The target was tRNA-specific adenosine deaminase.

Target sequence: MIHSNHFMQYAINEARKAFDTAEVPVGAVIVCGEQIITKVHNLSISDMDITAHAEILALREASHKLQTRYLTECDLYVTLEPCAMCAYAISLARIRRLYFGAYDPKTGGVDHGPCIFAHSSTHHKPEYYGGIEERRCSKLLKDFFINKR

Starting binder: QEEVRRFLDRYYEFLARYFSPEDIRLFYRNVVEHMTLEQAREIVRFIEEMIERYPDKFQDERLGRRFLRVAIYHIRTPEVDYDDVEEFLRRQIQ

A model of the two together, with the target as the first chain:
Amino acid sequence: MIHSNHFMQYAINEARKAFDTAEVPVGAVIVCGEQIITKVHNLSISDMDITAHAEILALREASHKLQTRYLTECDLYVTLEPCAMCAYAISLARIRRLYFGAYDPKTGGVDHGPCIFAHSSTHHKPEYYGGIEERRCSKLLKDFFINKR
Amino acid sequence: QEEVRRFLDRYYEFLARYFSPEDIRLFYRNVVEHMTLEQAREIVRFIEEMIERYPDKFQDERLGRRFLRVAIYHIRTPEVDYDDVEEFLRRQIQ
Repeated sequence: MIHSNHFMQYAINEARKAFDTAEVPVGAVIVCGEQIITKVHNLSISDMDITAHAEILALREASHKLQTRYLTECDLYVTLEPCAMCAYAISLARIRRLYFGAYDPKTGGVDHGPCIFAHSSTHHKPEYYGGIEERRCSKLLKDFFINKR
Repeated sequence: QEEVRRFLDRYYEFLARYFSPEDIRLFYRNVVEHMTLEQAREIVRFIEEMIERYPDKFQDERLGRRFLRVAIYHIRTPEVDYDDVEEFLRRQIQ
């Protein structure tokens, strides 16, 4: 129970690392077989790459480490609701379960905007759960953007 | 598991007033897989209480979905902290 609950905490720790280096504080982890395969955070600012979202980096690293294009036995924990790009990438990777923290009414693509997993063209959709450690995930984002005024 | 499912079936029409069929199926699957009958009774009572206490939040299907999916997450990890789920619900805005 409590021990399984802690995987989002690792994603939050990654988000804090991003915060400390002036990156958008979004962290992600991929778990397979109760083992963390990858821990990453947003690098879009430092890499000058608008697609370097935590989810994309996590999927790429996990696929490389596991030597597979499909992550059907893997769960993804991310501190912010995936945008449309990332939600579709998660579908393409055939992630088993998605856990996300803060909801993103402006740019989210799961429960907001295009609602990618509800779209008829989405071949695979994960089980998904939002609001996991929501307060902690939201606080990092709020603090980041307040400091960037 | 069959006893839990029969219990849940008695509440389908009530839940369908507030949650989509997809969300209810996900909830039932997780309750049947992870909970005893006593635990299932407890979580259904909790859902009833939250709808009673915060009726306006359950008029928005999106907020209802957020609530139910957080509750299901607790089932999977595998103990429901009812105060934490209620606190989450209270914080939700459209």

Every structure and outcome here was computed, and none was measured experimentally.

The first mutant put methionine in place of the binder's Arg76 and glycine in place of Pro78, and came out far ahead in the prediction. Arg76, on helix 5, had touched the target's Tyr129 and Arg97, bringing like charges together. Methionine kept those neighbors without the charge and also reached the target's Tyr99. Relief of repulsion plausibly helped, though Gly78, in a loop with no lasting target contact, may have contributed. This mutant became the incumbent.

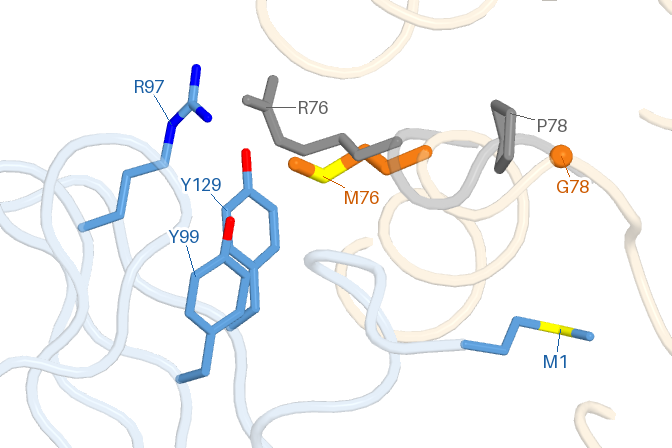
Methionine for Arg76 and glycine for Pro78 near target Arg97, Tyr99 and Tyr129, with old side chains gray, new ones orange and target residues blue. Here and below, any dashes link polar atoms that lie close in one sampled model; the text follows the consensus of the predictions, so the two can differ.

Threonine in place of Arg66, tryptophan in place of Arg69 and glutamine in place of Thr77, all on helix 5, made a far poorer predicted binder. Arg66 had touched the target's Tyr103, paired with its Asp111 and hydrogen-bonded to its His112, while Arg69 had bonded to the target backbone at Tyr128. Losing either arginine could have hurt, but the mutant could not be placed reliably on the target.

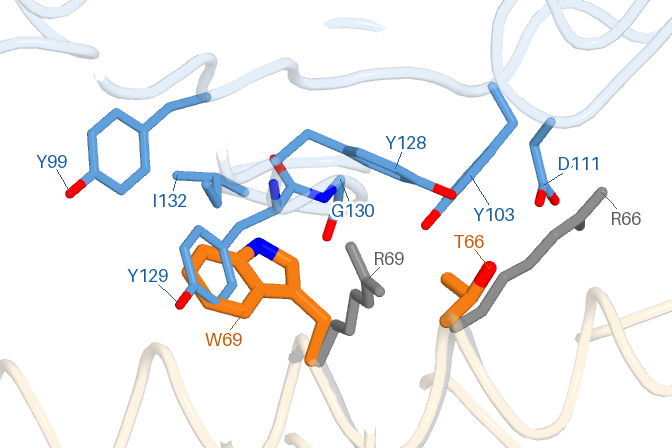
Tryptophan for Arg69 and threonine for Arg66, overlaid on the earlier pose near target Tyr103, Asp111 and Tyr128.

With asparagine in place of Leu26 and tyrosine in place of Arg62, predicted affinity was much lower. Leu26, on helix 2, had rested against the target's Glu127, and Arg62, on helix 5, against its Asp111. The new arrangement was too uncertain to show which substitution mattered.

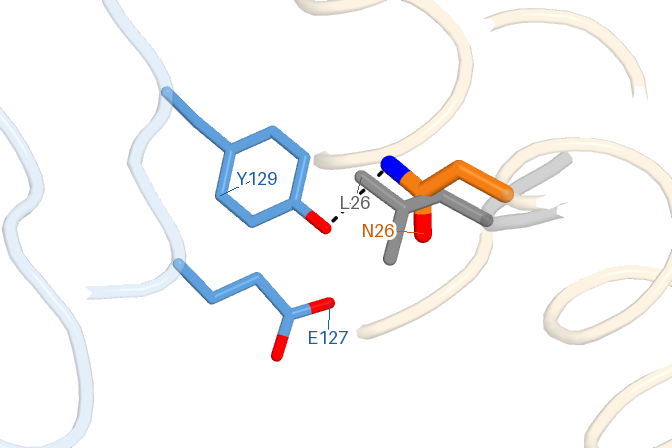
Asparagine for Leu26, with target Glu127 and Tyr129.

Lysine in place of Arg62 and leucine in place of Met76 left the design far behind in the prediction. Lysine bonded to the target backbone at Asp111, but the binder's Arg66 lost its salt bridge to that residue. Leucine touched the target's Ile2 and Tyr129, giving up Arg97 and Tyr99. A branched side chain may have fitted there less well than flexible methionine.

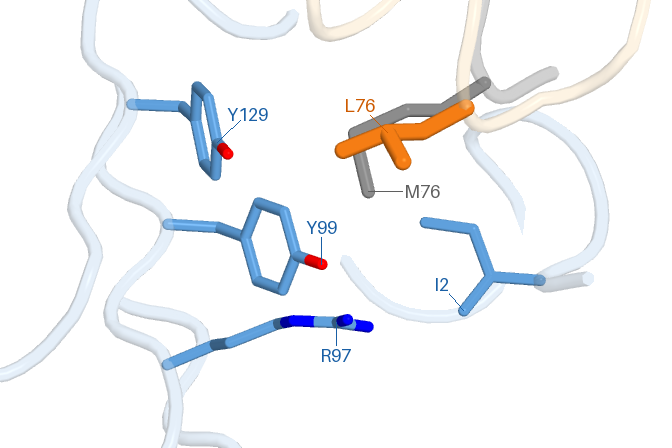
Leucine for Met76, with target Ile2, Arg97, Tyr99 and Tyr129.

A mutant with glutamate in place of Met76 and glutamine in place of Glu87 was a poorer predicted binder. Glu76 formed a salt bridge with the target's Arg97 and a hydrogen bond with its Tyr99, but position 87, on helix 6, lost its pairing with the target's Arg135. The new polar contacts apparently did not make up for losing that bridge and methionine's packing.

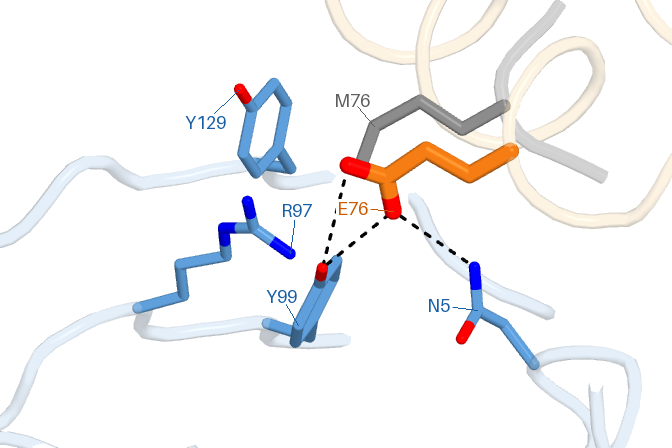
Glutamate for Met76, with target Arg97, Tyr99 and Tyr129.

Alanine in place of Arg66, together with serine in place of Ile72, lowered predicted affinity sharply. Both substitutions shortened helix 5 side chains that had reached the target, Arg66 around Asp111 and Ile72 at Tyr129. Lost packing was a reasonable explanation, although no dependable model of the complex emerged.

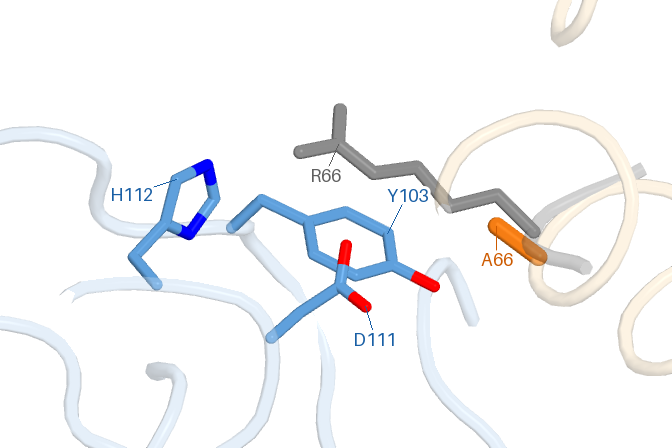
Alanine for Arg66, overlaid on the earlier pose near target Tyr103, Asp111 and His112.

The next mutant carried tyrosine in place of Arg69, histidine in place of Val70 and tyrosine in place of Thr77, and came out far behind in the prediction. Its position on the target was unresolved. Val70 had only grazed the target's Gly130 and Gly131, and Thr77 had lacked a consistent partner, so a likely cost was Arg69's hydrogen bond to the target backbone at Tyr128.

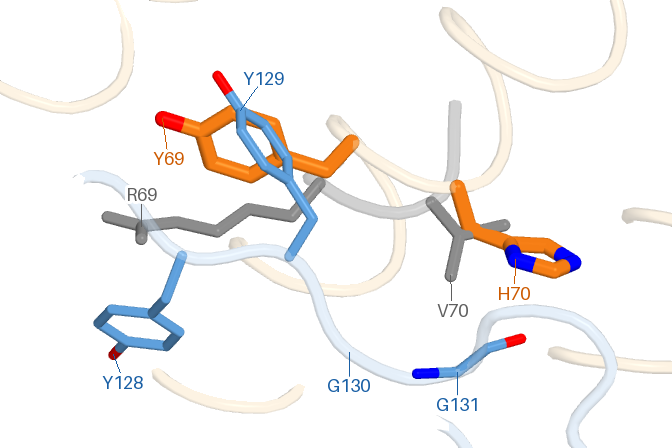
Histidine for Val70 and tyrosine for Arg69, overlaid on the earlier pose near target Tyr128 through Gly131.

Glycine in place of Arg66 and arginine in place of Glu87 gave a much poorer predicted binder. With no trustworthy structure, only general chemistry offered reasons. Glycine removed a well-connected side chain and may have loosened helix 5, while Arg87 put a positive charge where glutamate had paired with the target's Arg135.

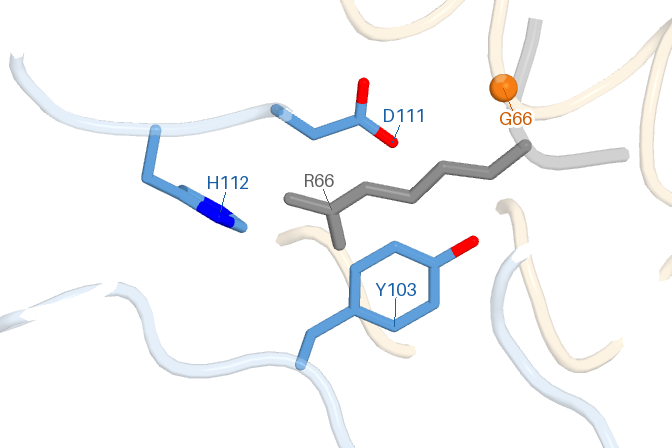
Glycine for Arg66, with target Tyr103, Asp111 and His112.

When tyrosine went in place of Arg29 and aspartate in place of Arg66, predicted affinity was far lower. Arg29, on helix 2, had formed a salt bridge with the target's Glu127, as Arg66 had with its Asp111. Both positive charges were gone, and Asp66 might have repelled the target's Asp111, though the binding geometry remained uncertain.

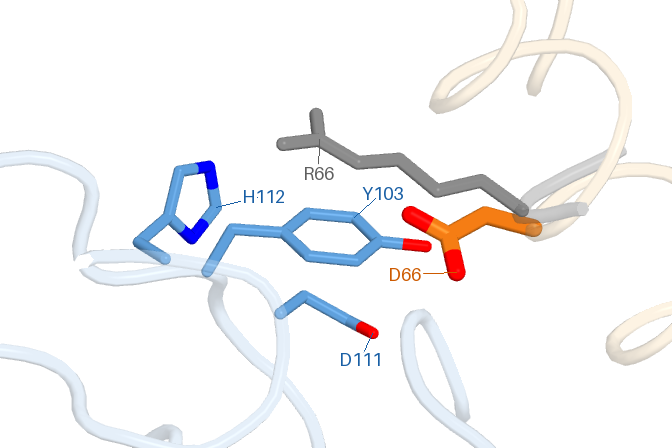
Aspartate for Arg66, with target Tyr103, Asp111 and His112.

In the binder's tail, isoleucine in place of Gln92 and serine in place of Gln94 came out far behind in the prediction. The glutamines had only brushed the target's Tyr103 and Pro105, and their replacements found no stable partners. The binder's Arg62 also slipped off the target's Asp111. These small changes did not explain so large a drop.

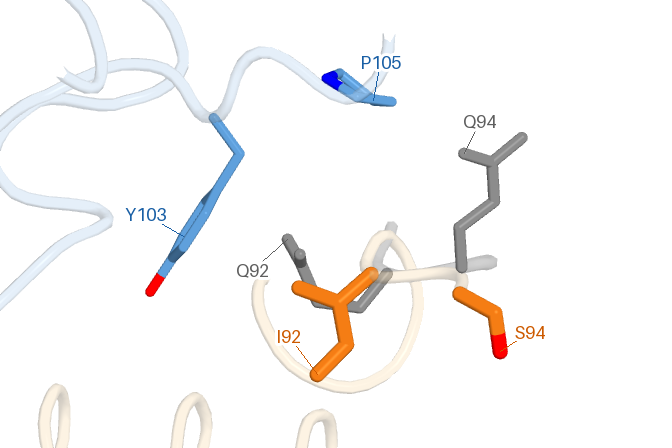
Isoleucine for Gln92 and serine for Gln94, with target Tyr103 and Pro105.

Glycine in place of Arg10 and aspartate in place of Glu87 left predicted affinity about the same. Position 10, on helix 1, made no persistent target contact either way. Asp87 preserved the salt bridge to the target's Arg135, suggesting that charge mattered more than length there. The incumbent stayed.

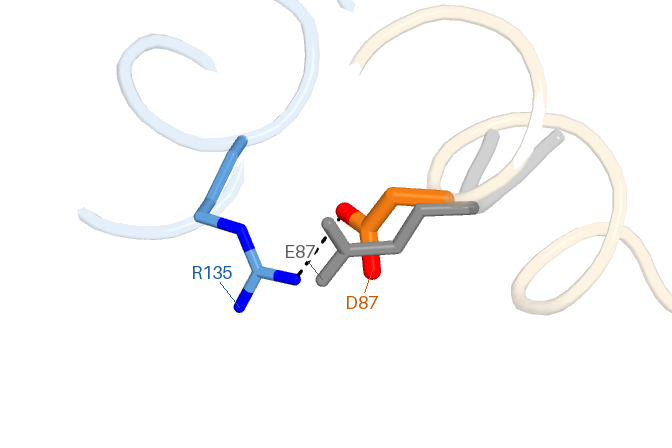
Aspartate for Glu87, with target Arg135.

Tyrosine in place of Val70, glutamine in place of Thr77 and aspartate in place of Glu87 made a better predicted binder. The large tyrosine ring lay against the target's Gly131 and Ile132, a loop valine had scarcely reached. Gln77 hydrogen-bonded to the target backbone at His3 and Ser4, and Asp87 kept its salt bridge. Elsewhere, the target's Glu134 gained a hydrogen bond from the binder's Gln92 and lost contact with the binder's Phe88. Longer reach at 70 and 77 probably helped, though neither was tested alone. All three substitutions entered the incumbent.

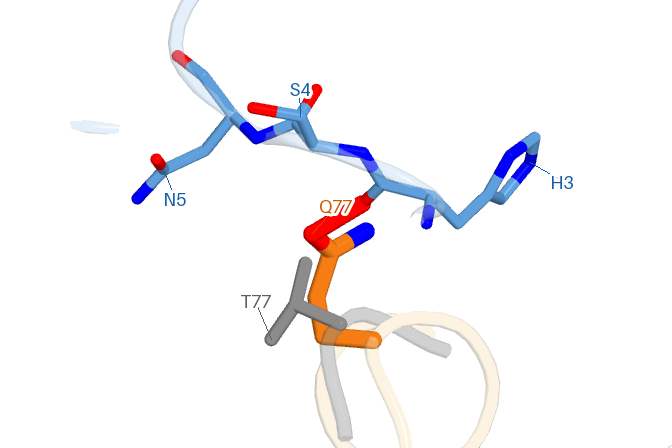
Glutamine for Thr77, with target His3, Ser4 and Asn5.

With histidine in place of Asn30 and methionine in place of Arg66, the design came out ahead in the prediction and became the incumbent. Asn30, on helix 2, had hardly met the target's Tyr129, whereas histidine hydrogen-bonded to it and to nearby Glu127. Met66 gave up arginine's polar bonds but still lay against the target's Tyr103 and Asp111. Length may therefore have mattered more than charge at 66, or His30 may have compensated for a loss.

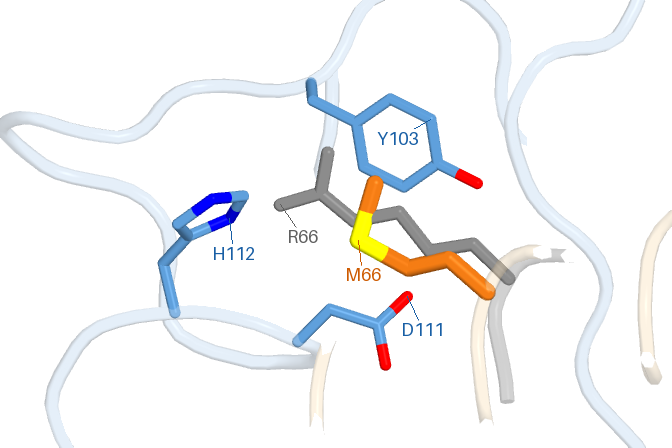
Methionine for Arg66, with target Tyr103, Asp111 and His112.

Tyrosine in place of Arg91 and histidine in place of Gln92 lowered predicted affinity. His92 kept a hydrogen bond to the target's Glu134 and added one to its Arg135. However, helix 6 lost its salt bridges, from Arg91 to the target's Glu134 and from Asp87 to the target's Arg135, which probably outweighed the gain.

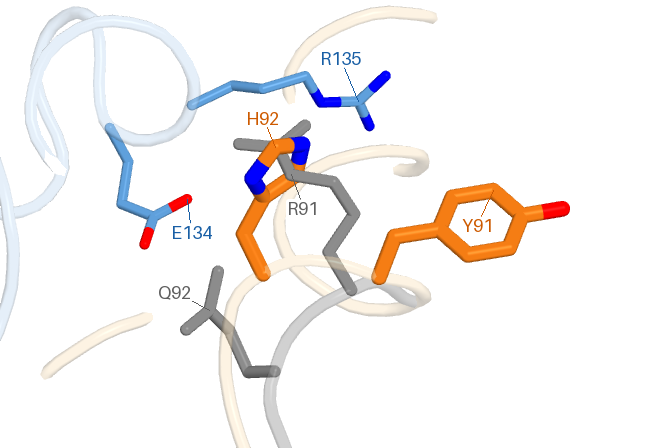
Histidine for Gln92 and tyrosine for Arg91 near target Glu134 and Arg135, with the old binder overlaid on the new pose.

Phenylalanine in place of Ile72 and tryptophan in place of Phe88 produced a far poorer predicted binder. Trp88, on helix 6, stayed against the target's Tyr103 and bonded to its Glu134, but position 72 left the target's Tyr129 for its Ile2. The binder's Leu26 lost its packing, and its Arg65 lost a salt bridge to the target's Asp111. The added bulk may have shifted the interface.

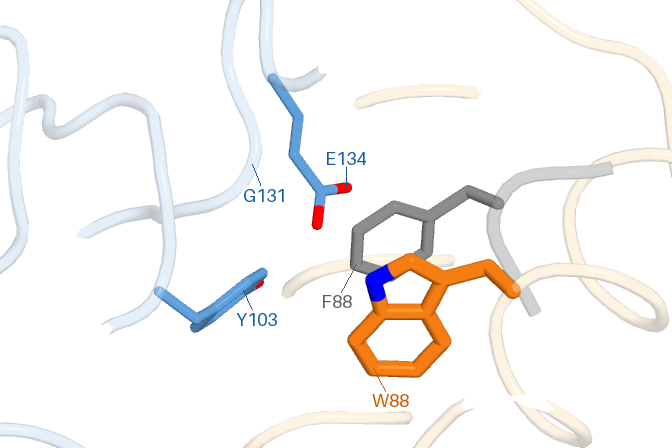
Tryptophan for Phe88, with target Tyr103, Gly131 and Glu134.

The best design overall carried His30, Met66, Tyr70, Met76, Gln77, Gly78 and Asp87. It was a far better predicted binder than the starting design, with a confidently modelled interface.

Final binder: QEEVRRFLDRYYEFLARYFSPEDIRLFYRHVVEHMTLEQAREIVRFIEEMIERYPDKFQDERLGRMFLRYAIYHIMQGEVDYDDVEDFLRRQIQ

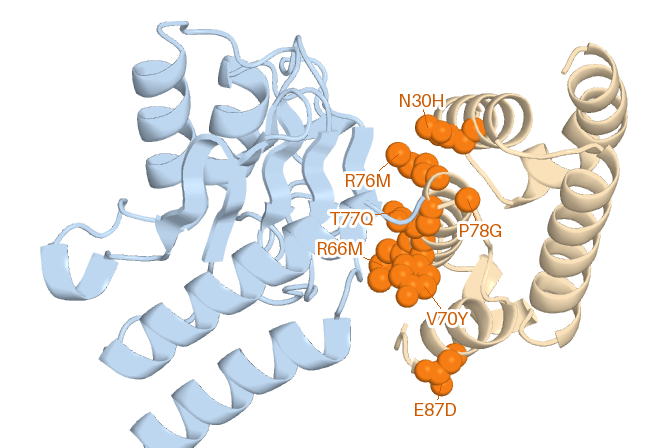
The final complex, with the target pale blue, the binder pale orange and side chains that differ from the start as orange spheres.

The predictions favored an interface centered on binder helix 5. There, Arg69 held the target backbone at Tyr128, while Ile72, Tyr73 and a flexible, uncharged Met76 gathered around the target's Tyr129. Arg62, Arg65 and a long side chain at 66 met the target's Asp111. An aromatic residue at 70 and glutamine at 77 reached the target's Gly131 and Ser4.

On helix 2, the favored residues were a hydrophobic Leu26, a positive Arg29 and a hydrogen-bonding His30, all facing the target's Glu127. Helix 6 fared best with an acid at 87 and arginine at 91, complementing the target's Arg135 and Glu134.

Because substitutions always came in groups, the cautions were tentative. The predictions disfavored mutants that shortened binder residue 66, put an aromatic at 69, shrank or enlarged Ile72, placed a charge or leucine at 76, or broke the helix 6 salt bridges.